A nanobody against a bacterial NAD-dependent epimerase/dehydratase domain-containing protein

Target sequence: MNFWRDKRVIVTGGAGFLGSYIVKKLKKRGCKNIFVPLVEDYDLTKEKNVIRLYKDYPADIVIHLAAVVGGIGANRENPGKFYYDNLVMGAMLMEYARQFKVDKFVALGTIRF

Starting nanobody, numbered sequentially along the chain: QVQLQESGGGLVQAGGSLRLSCAASGGTSSLLAMAWFRQAPGKAREFAAGIRLFSGSADYEDSVKGRFTISRDNAKNTMYLQMNSLKPEDTAVYYCAAAESLIGAKLNILKYYDYWGKGTQVTVSS

The two are predicted to dock like this:
Amino acid sequence: MNFWRDKRVIVTGGAGFLGSYIVKKLKKRGCKNIFVPLVEDYDLTKEKNVIRLYKDYPADIVIHLAAVVGGIGANRENPGKFYYDNLVMGAMLMEYARQFKVDKFVALGTIRF
Amino acid sequence: QVQLQESGGGLVQAGGSLRLSCAASGGTSSLLAMAWFRQAPGKAREFAAGIRLFSGSADYEDSVKGRFTISRDNAKNTMYLQMNSLKPEDTAVYYCAAAESLIGAKLNILKYYDYWGKGTQVTVSS
């Protein structure tokens, strides 16, 4: 039995360098149901959009890569705000994953200097 | 594996209505979205309407907003397109399509759709 075949997967940051590789590997492993949110459609620093994401695309597994690729949004002029937004995004995604009964939440977050 | 069968096309006078149906069978549990695309003679296939299968939310091409309504019946695995106030420029072959994977929120990207029906002709006479 292929573990991935019946899994619904969301990959945040899935259009980035690492994310596109992860999506390719999931498809190669037989995962068919994959959604990759883009920032222009789902600004995940906003709670309403995190809720909308999970309503639009129910998931069994969420792979959160956005913090690994430098986050979502244009917070360059405010490094502290950028850091805050990434932490809040991760926390919201994880809490709503719990509320929407996502089976597994995987975060590859690394603090960048 | 997923098979799509359209029905409900035909000839109608301008101002009239038609309801298209698309029955899905096979491994439909992997689908994220379904949509109607249309192709007029000599033109590219273009998006008309799409629906997200879990939320039921829908997107429409600007020229059909307010006239077309997409819906689905989960128990029957069937998507519908209610077309009201039809115009001659709505004349086209209407294709049902289904997608397993999406990047972004847009439902109008033709290459995301993995499965297609054979199409049903809609002709609107003036």

All structures and outcomes described here are predictions from a structural model and have not been verified by measurement.

Variant S55E+E100R behaved in the model as a compromised binder relative to the starting design, which remained the current lead. Binder S55, in CDR2, had hydrogen-bonded to target D56, and E100, in CDR3, had rested against target K32. The variant could not be placed reliably on the target. Each substitution brought like charges together, so repulsion at either site was a plausible cause.

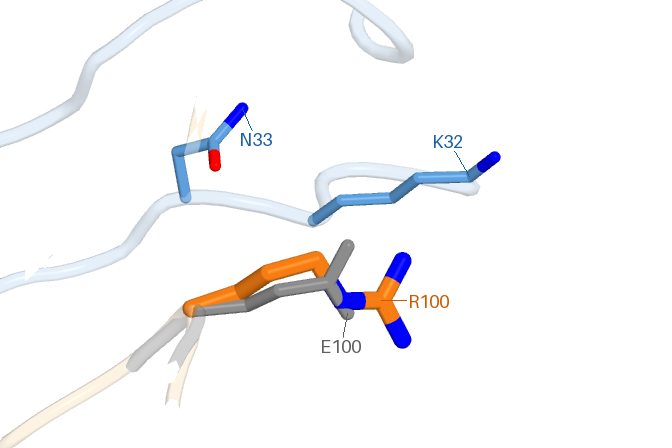
E100R beside target K32 and N33, with the old side chain in gray, the new one in orange and target residues in blue. These views use one predicted model apiece and draw its polar contacts as dashes; the description keeps to bonds found in a majority of the models.

With L102F, the predicted hold of the binder on the target was essentially unchanged, and leucine was retained. This CDR3 residue formed backbone hydrogen bonds with target I34 and V36, on a β-strand. Phenylalanine preserved both and still lay against target F35, but lost the contact with Y57. The larger ring apparently added nothing to an attachment made largely through the main chain.

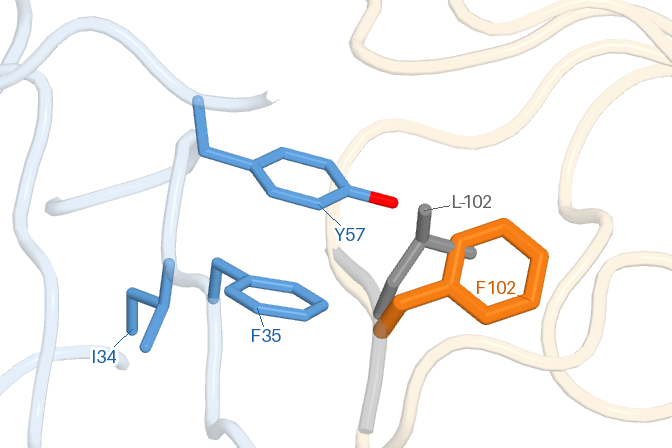
L102F with target I34, F35 and Y57.

Under the L107F substitution, also in CDR3, the modelled interaction was about as favourable as before, and the current lead stood. The leucine had only grazed target Y57, and the phenylalanine made no consistent contact. Binder R52 gained a hydrogen bond and packing with Y57 while binder A105 lost touch with target Y42, with no evident net benefit.

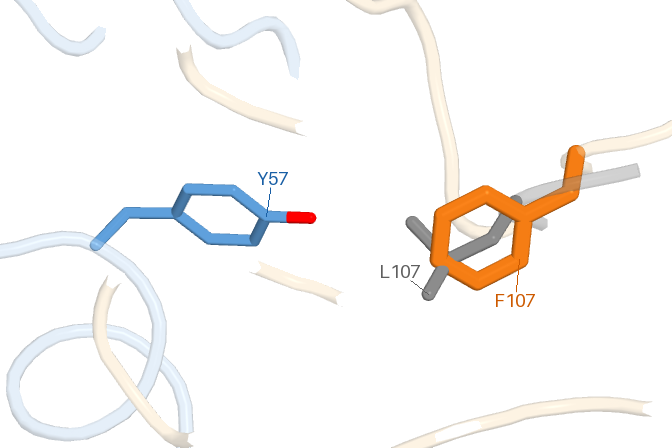
L107F with target Y57.

S101N, compared with the current lead, was predicted to reduce affinity and was discarded. The CDR3 serine had hydrogen-bonded to the backbone of target K32, whereas the variant had no dependable binding pose. The longer amide may have fitted poorly beside the strand-pairing residue 102, although without a pose this remained conjecture.

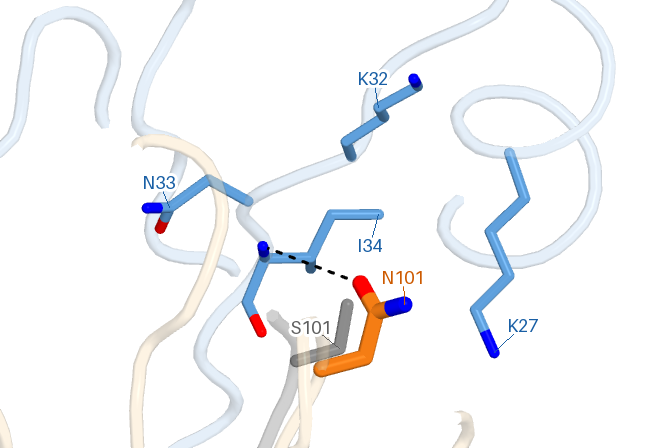
S101N with target K27, K32, N33 and I34.

The affinity of S30V+L102M was estimated to be higher than that of the current lead, which it replaced. In CDR1, V30 kept the serine's backbone hydrogen bond to target N33, but its packing on target K32 was less evident. M102 kept the strand pairing and the contact with target F35 while giving up Y57. Neither residue gained a contact, so the improvement had no obvious explanation and could not be assigned to either one.

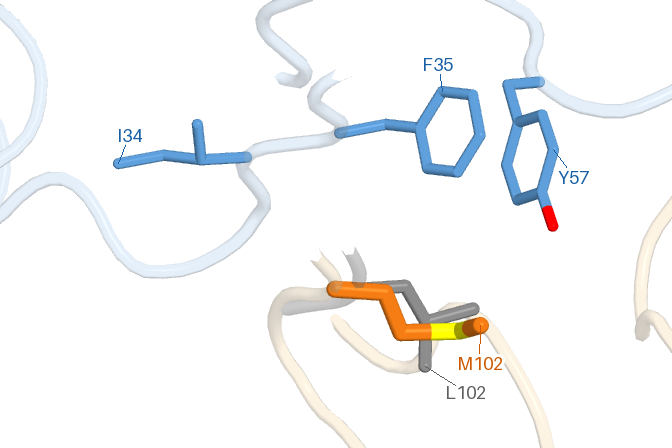
L102M with target I34, F35 and Y57.

Variant V30M+G104F behaved as a severely compromised binder in the prediction and was set aside. Binder V30 had bonded through its backbone to target N33, and G104, in CDR3, had paired with the backbone of target V36. No credible pose remained. Glycine allows close approach between chains, so a phenyl ring there may have obstructed the pairing, though the methionine could also have contributed.

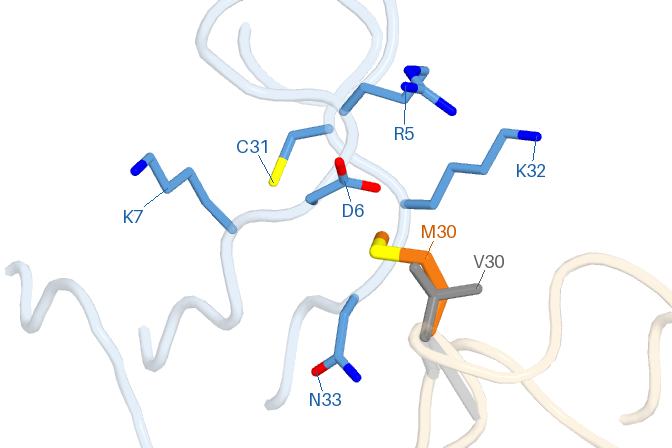
V30M, with the variant laid onto the earlier design's pose, near target R5, D6, K7, C31, K32 and N33.

With F54P+S101V, the computed hold on the target tightened, and this design became the current lead. In CDR2, F54 had lain against target P58, whereas the proline met target Y57. Binder S101 by now rested on target I34, and valine extended that contact to K27 in the neighbouring helix. Binder E100 also gained a backbone hydrogen bond with target I34, while binder S55 lost its bond and packing with target D56. Valine favours extended strands and offers nonpolar surface, which may have helped, but its effect was not separated from the proline's.

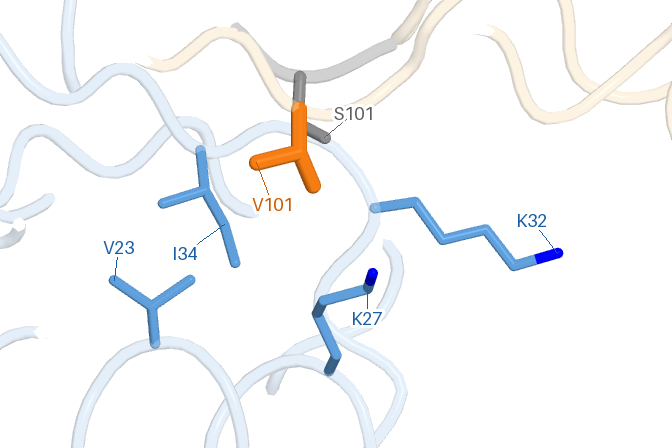
S101V with target V23, K27, K32 and I34.

Under S55M+G104R, the modelled interaction was strongly disfavoured, and neither substitution was kept. Binder S55 had by then only brushed target D56, whereas G104 still paired with target V36. The variant found no reliable placement. Since the serine had little contact to lose, crowding by arginine at the glycine position was the likelier cause.

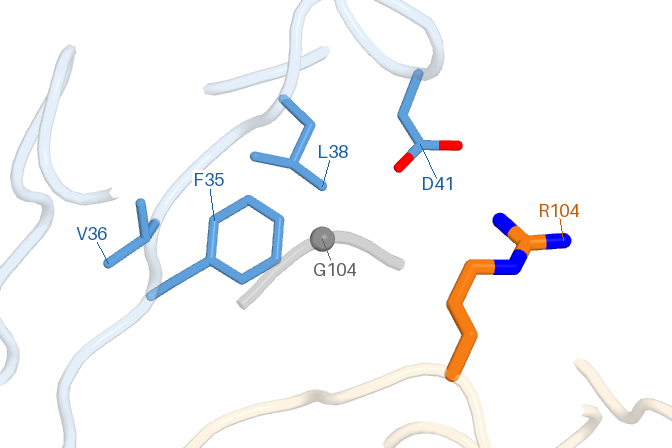
G104R, with the variant laid onto the earlier design's pose, near target F35, V36, L38 and D41.

E100Q, compared with the current lead, was predicted to enhance affinity and was carried forward. Glutamine, like glutamate, leaned on target K32 and paired with the backbone of I34, so the contacts did not explain the gain. The glutamate had formed no salt bridge with the lysine, and a neutral amide may have been less costly to withdraw from water.

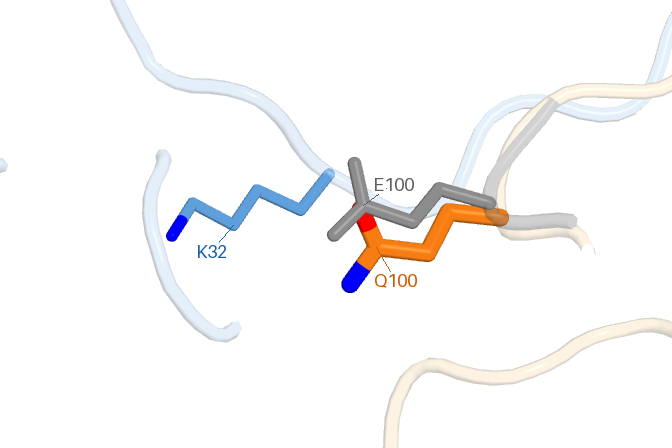
E100Q with target K32.

The affinity of the Q100T variant was estimated to be higher than that of the current lead, and it took over that role. Threonine retained both of glutamine's contacts and added a side-chain hydrogen bond to the backbone of target K32. Binder I103 also gained packing on target L38. A short, β-branched residue probably suited the extended chain while holding its hydroxyl within reach of the target backbone.

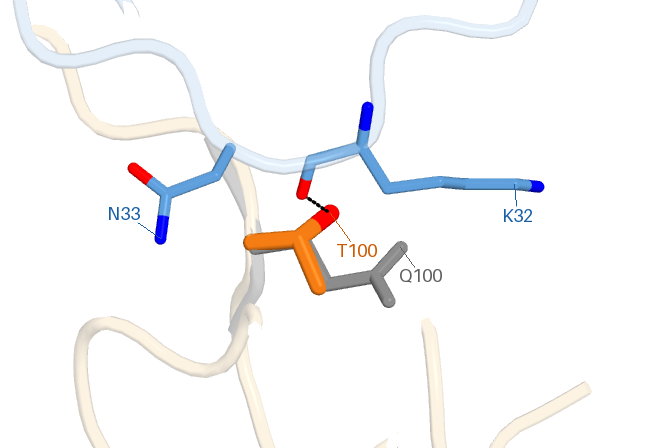
Q100T with target K32 and N33.

Variant L32Y behaved in the model as an improved binder and became the current lead. This CDR1 leucine had lain against target N33, F35 and Y57. Tyrosine kept those contacts, reached I34 and hydrogen-bonded to N33, suggesting that an aromatic ring with a polar tip suited this partly aromatic, partly polar patch. Elsewhere, binder P54 gained contact with target D56, and binder V30 lost a contact with target K32.

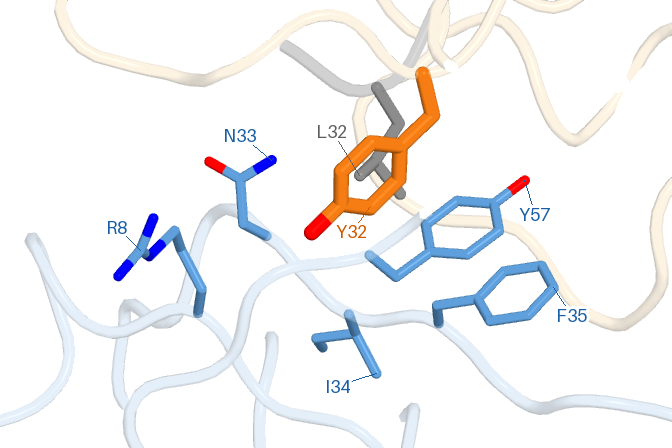
L32Y with target R8, N33, I34, F35 and Y57.

With T100E+M102L, the predicted hold loosened greatly, and this return to two starting residues was rejected. Glutamate lost threonine's hydrogen bonds to the backbones of target K32 and I34, instead resting on K32 and bonding through its own backbone to N33. Leucine kept the strand pairing and regained target Y57. The hydrogen bond from binder Y32 to target N33 disappeared, as did a salt bridge between binder D114 and target K27. The earlier single substitutions at position 100 implicated the glutamate, without clearing the leucine.

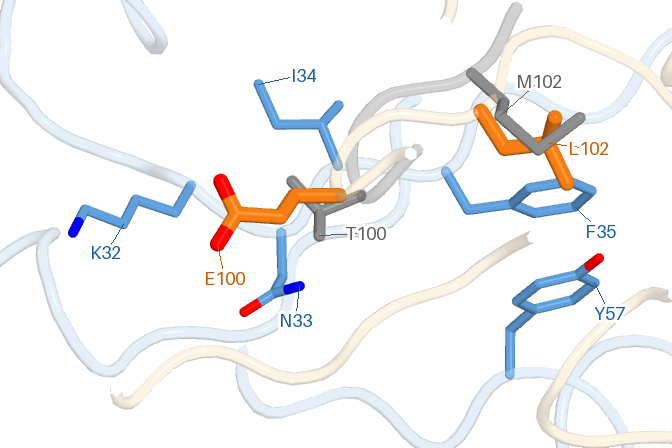
T100E+M102L with target K32, N33, I34, F35 and Y57.

Under P54E+D114E, the computed interaction was heavily disfavoured, leaving the current lead in place. Binder E54 touched target P58 instead of the proline's partners, D56 and Y57. In CDR3, E114 only skimmed target K27, where aspartate had formed the salt bridge, and binder Y32 lost its bond to target N33. Repulsion from D56 and the altered reach of the acid at 114 were both plausible causes. Conserving a charge had not conserved its interaction.

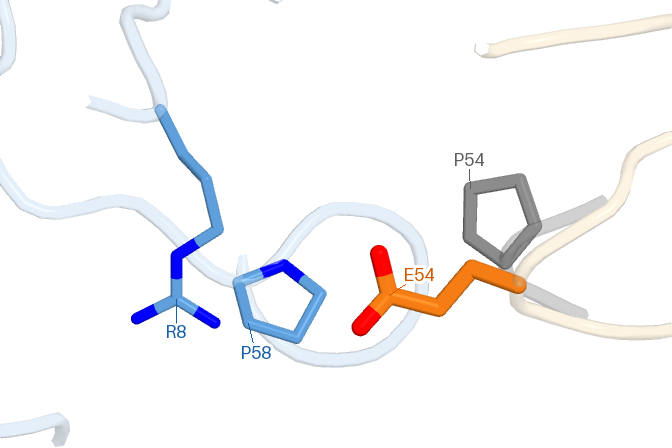
P54E, with the old binder laid onto the new pose, near target R8 and P58.

S29P+A105T, compared with the current lead, was predicted to enhance affinity, and both substitutions were adopted. In CDR1, S29 had made only glancing contact with target K32 and N33, whereas proline settled against K32. In CDR3, T105 kept alanine's packing and backbone hydrogen bond with target D41, and added a side-chain bond to D41 and packing on F35. A stiffer CDR1 or a fuller fit at position 105 could have accounted for the gain.

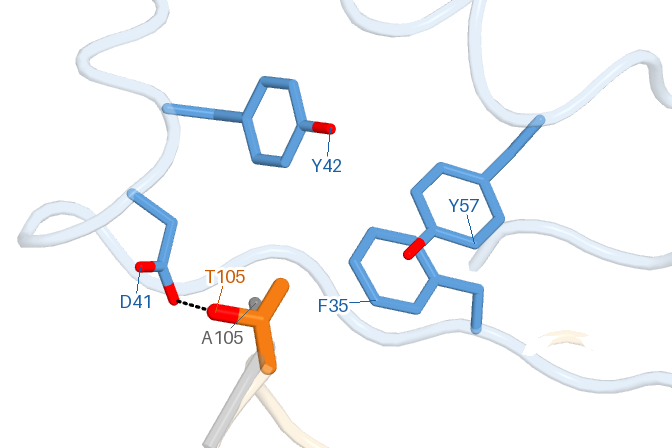
A105T with target F35, D41, Y42 and Y57.

The affinity of the T105V variant was estimated to be close to that of the current lead, so threonine stayed. Valine, similar in shape but lacking the hydroxyl, kept the packing on target F35 and D41 and the backbone bond to D41. Only the side-chain hydrogen bond was lost, which suggested that it contributed little.

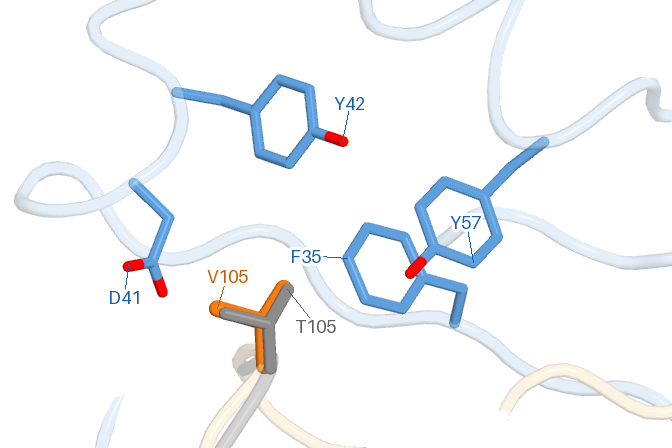
T105V with target F35, D41, Y42 and Y57.

Variant Y32F+G104Y behaved in the model as a badly compromised binder and was not kept. Phenylalanine removed the hydroxyl from binder Y32, which had hydrogen-bonded to target N33, and tyrosine added bulk where G104 paired with target V36. No trustworthy pose emerged. Every design with a large residue at 104 had lost its pose, pointing to obstruction there, although each had carried a second substitution.

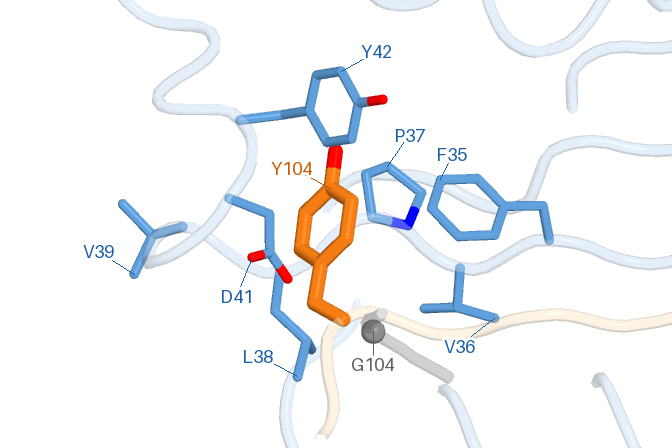
G104Y, with the variant laid onto the earlier design's pose, near target F35, V36, P37, L38, V39, D41 and Y42.

The best design overall combined S29P+S30V+L32Y+F54P+E100T+S101V+L102M+A105T. It had a confidently modelled interface and was predicted to bind far better than the starting nanobody.

Its sequence was: QVQLQESGGGLVQAGGSLRLSCAASGGTPVLYAMAWFRQAPGKAREFAAGIRLPSGSADYEDSVKGRFTISRDNAKNTMYLQMNSLKPEDTAVYYCAAATVMIGTKLNILKYYDYWGKGTQVTVSS

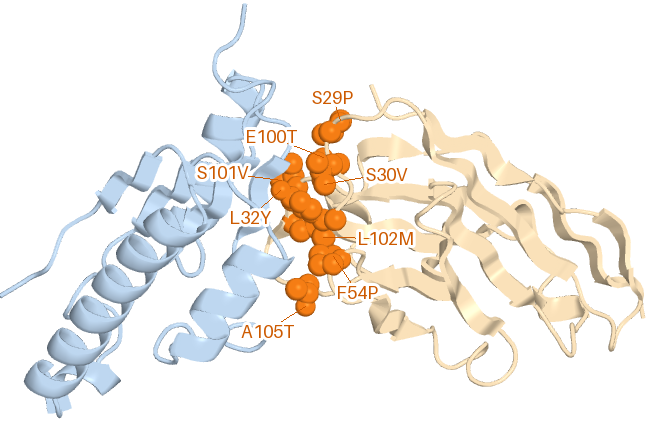
The final complex, with the target in pale blue, the binder in pale orange and side chains that differ from the start as orange spheres.

The predictions favoured a binder whose CDR3 paired, through the backbones of residues 100, 102 and 104, with target I34 and V36. Position 100 did best with a short, neutral hydrogen-bonding residue, threonine. The best design had compact nonpolar valine at 101 and methionine at 102, where leucine and phenylalanine had performed alike. Binder I103, never varied, lay against target S20, V23, V36 and L38. Glycine appeared necessary at 104, while either threonine or valine served at 105, against target F35 and D41.

Around this core, the model favoured tyrosine at binder position 32, contacting target N33, F35 and Y57, and retention of binder D114 opposite target K27. Binder P29, V30 and P54 also made contacts, though their individual worth was not established. The predictions argued against bulk at 104, asparagine at 101 and glutamate at 100. Less certainly, because they appeared only in paired substitutions, they disfavoured arginine at 100, acidic residues near target D56 and a longer acid at 114.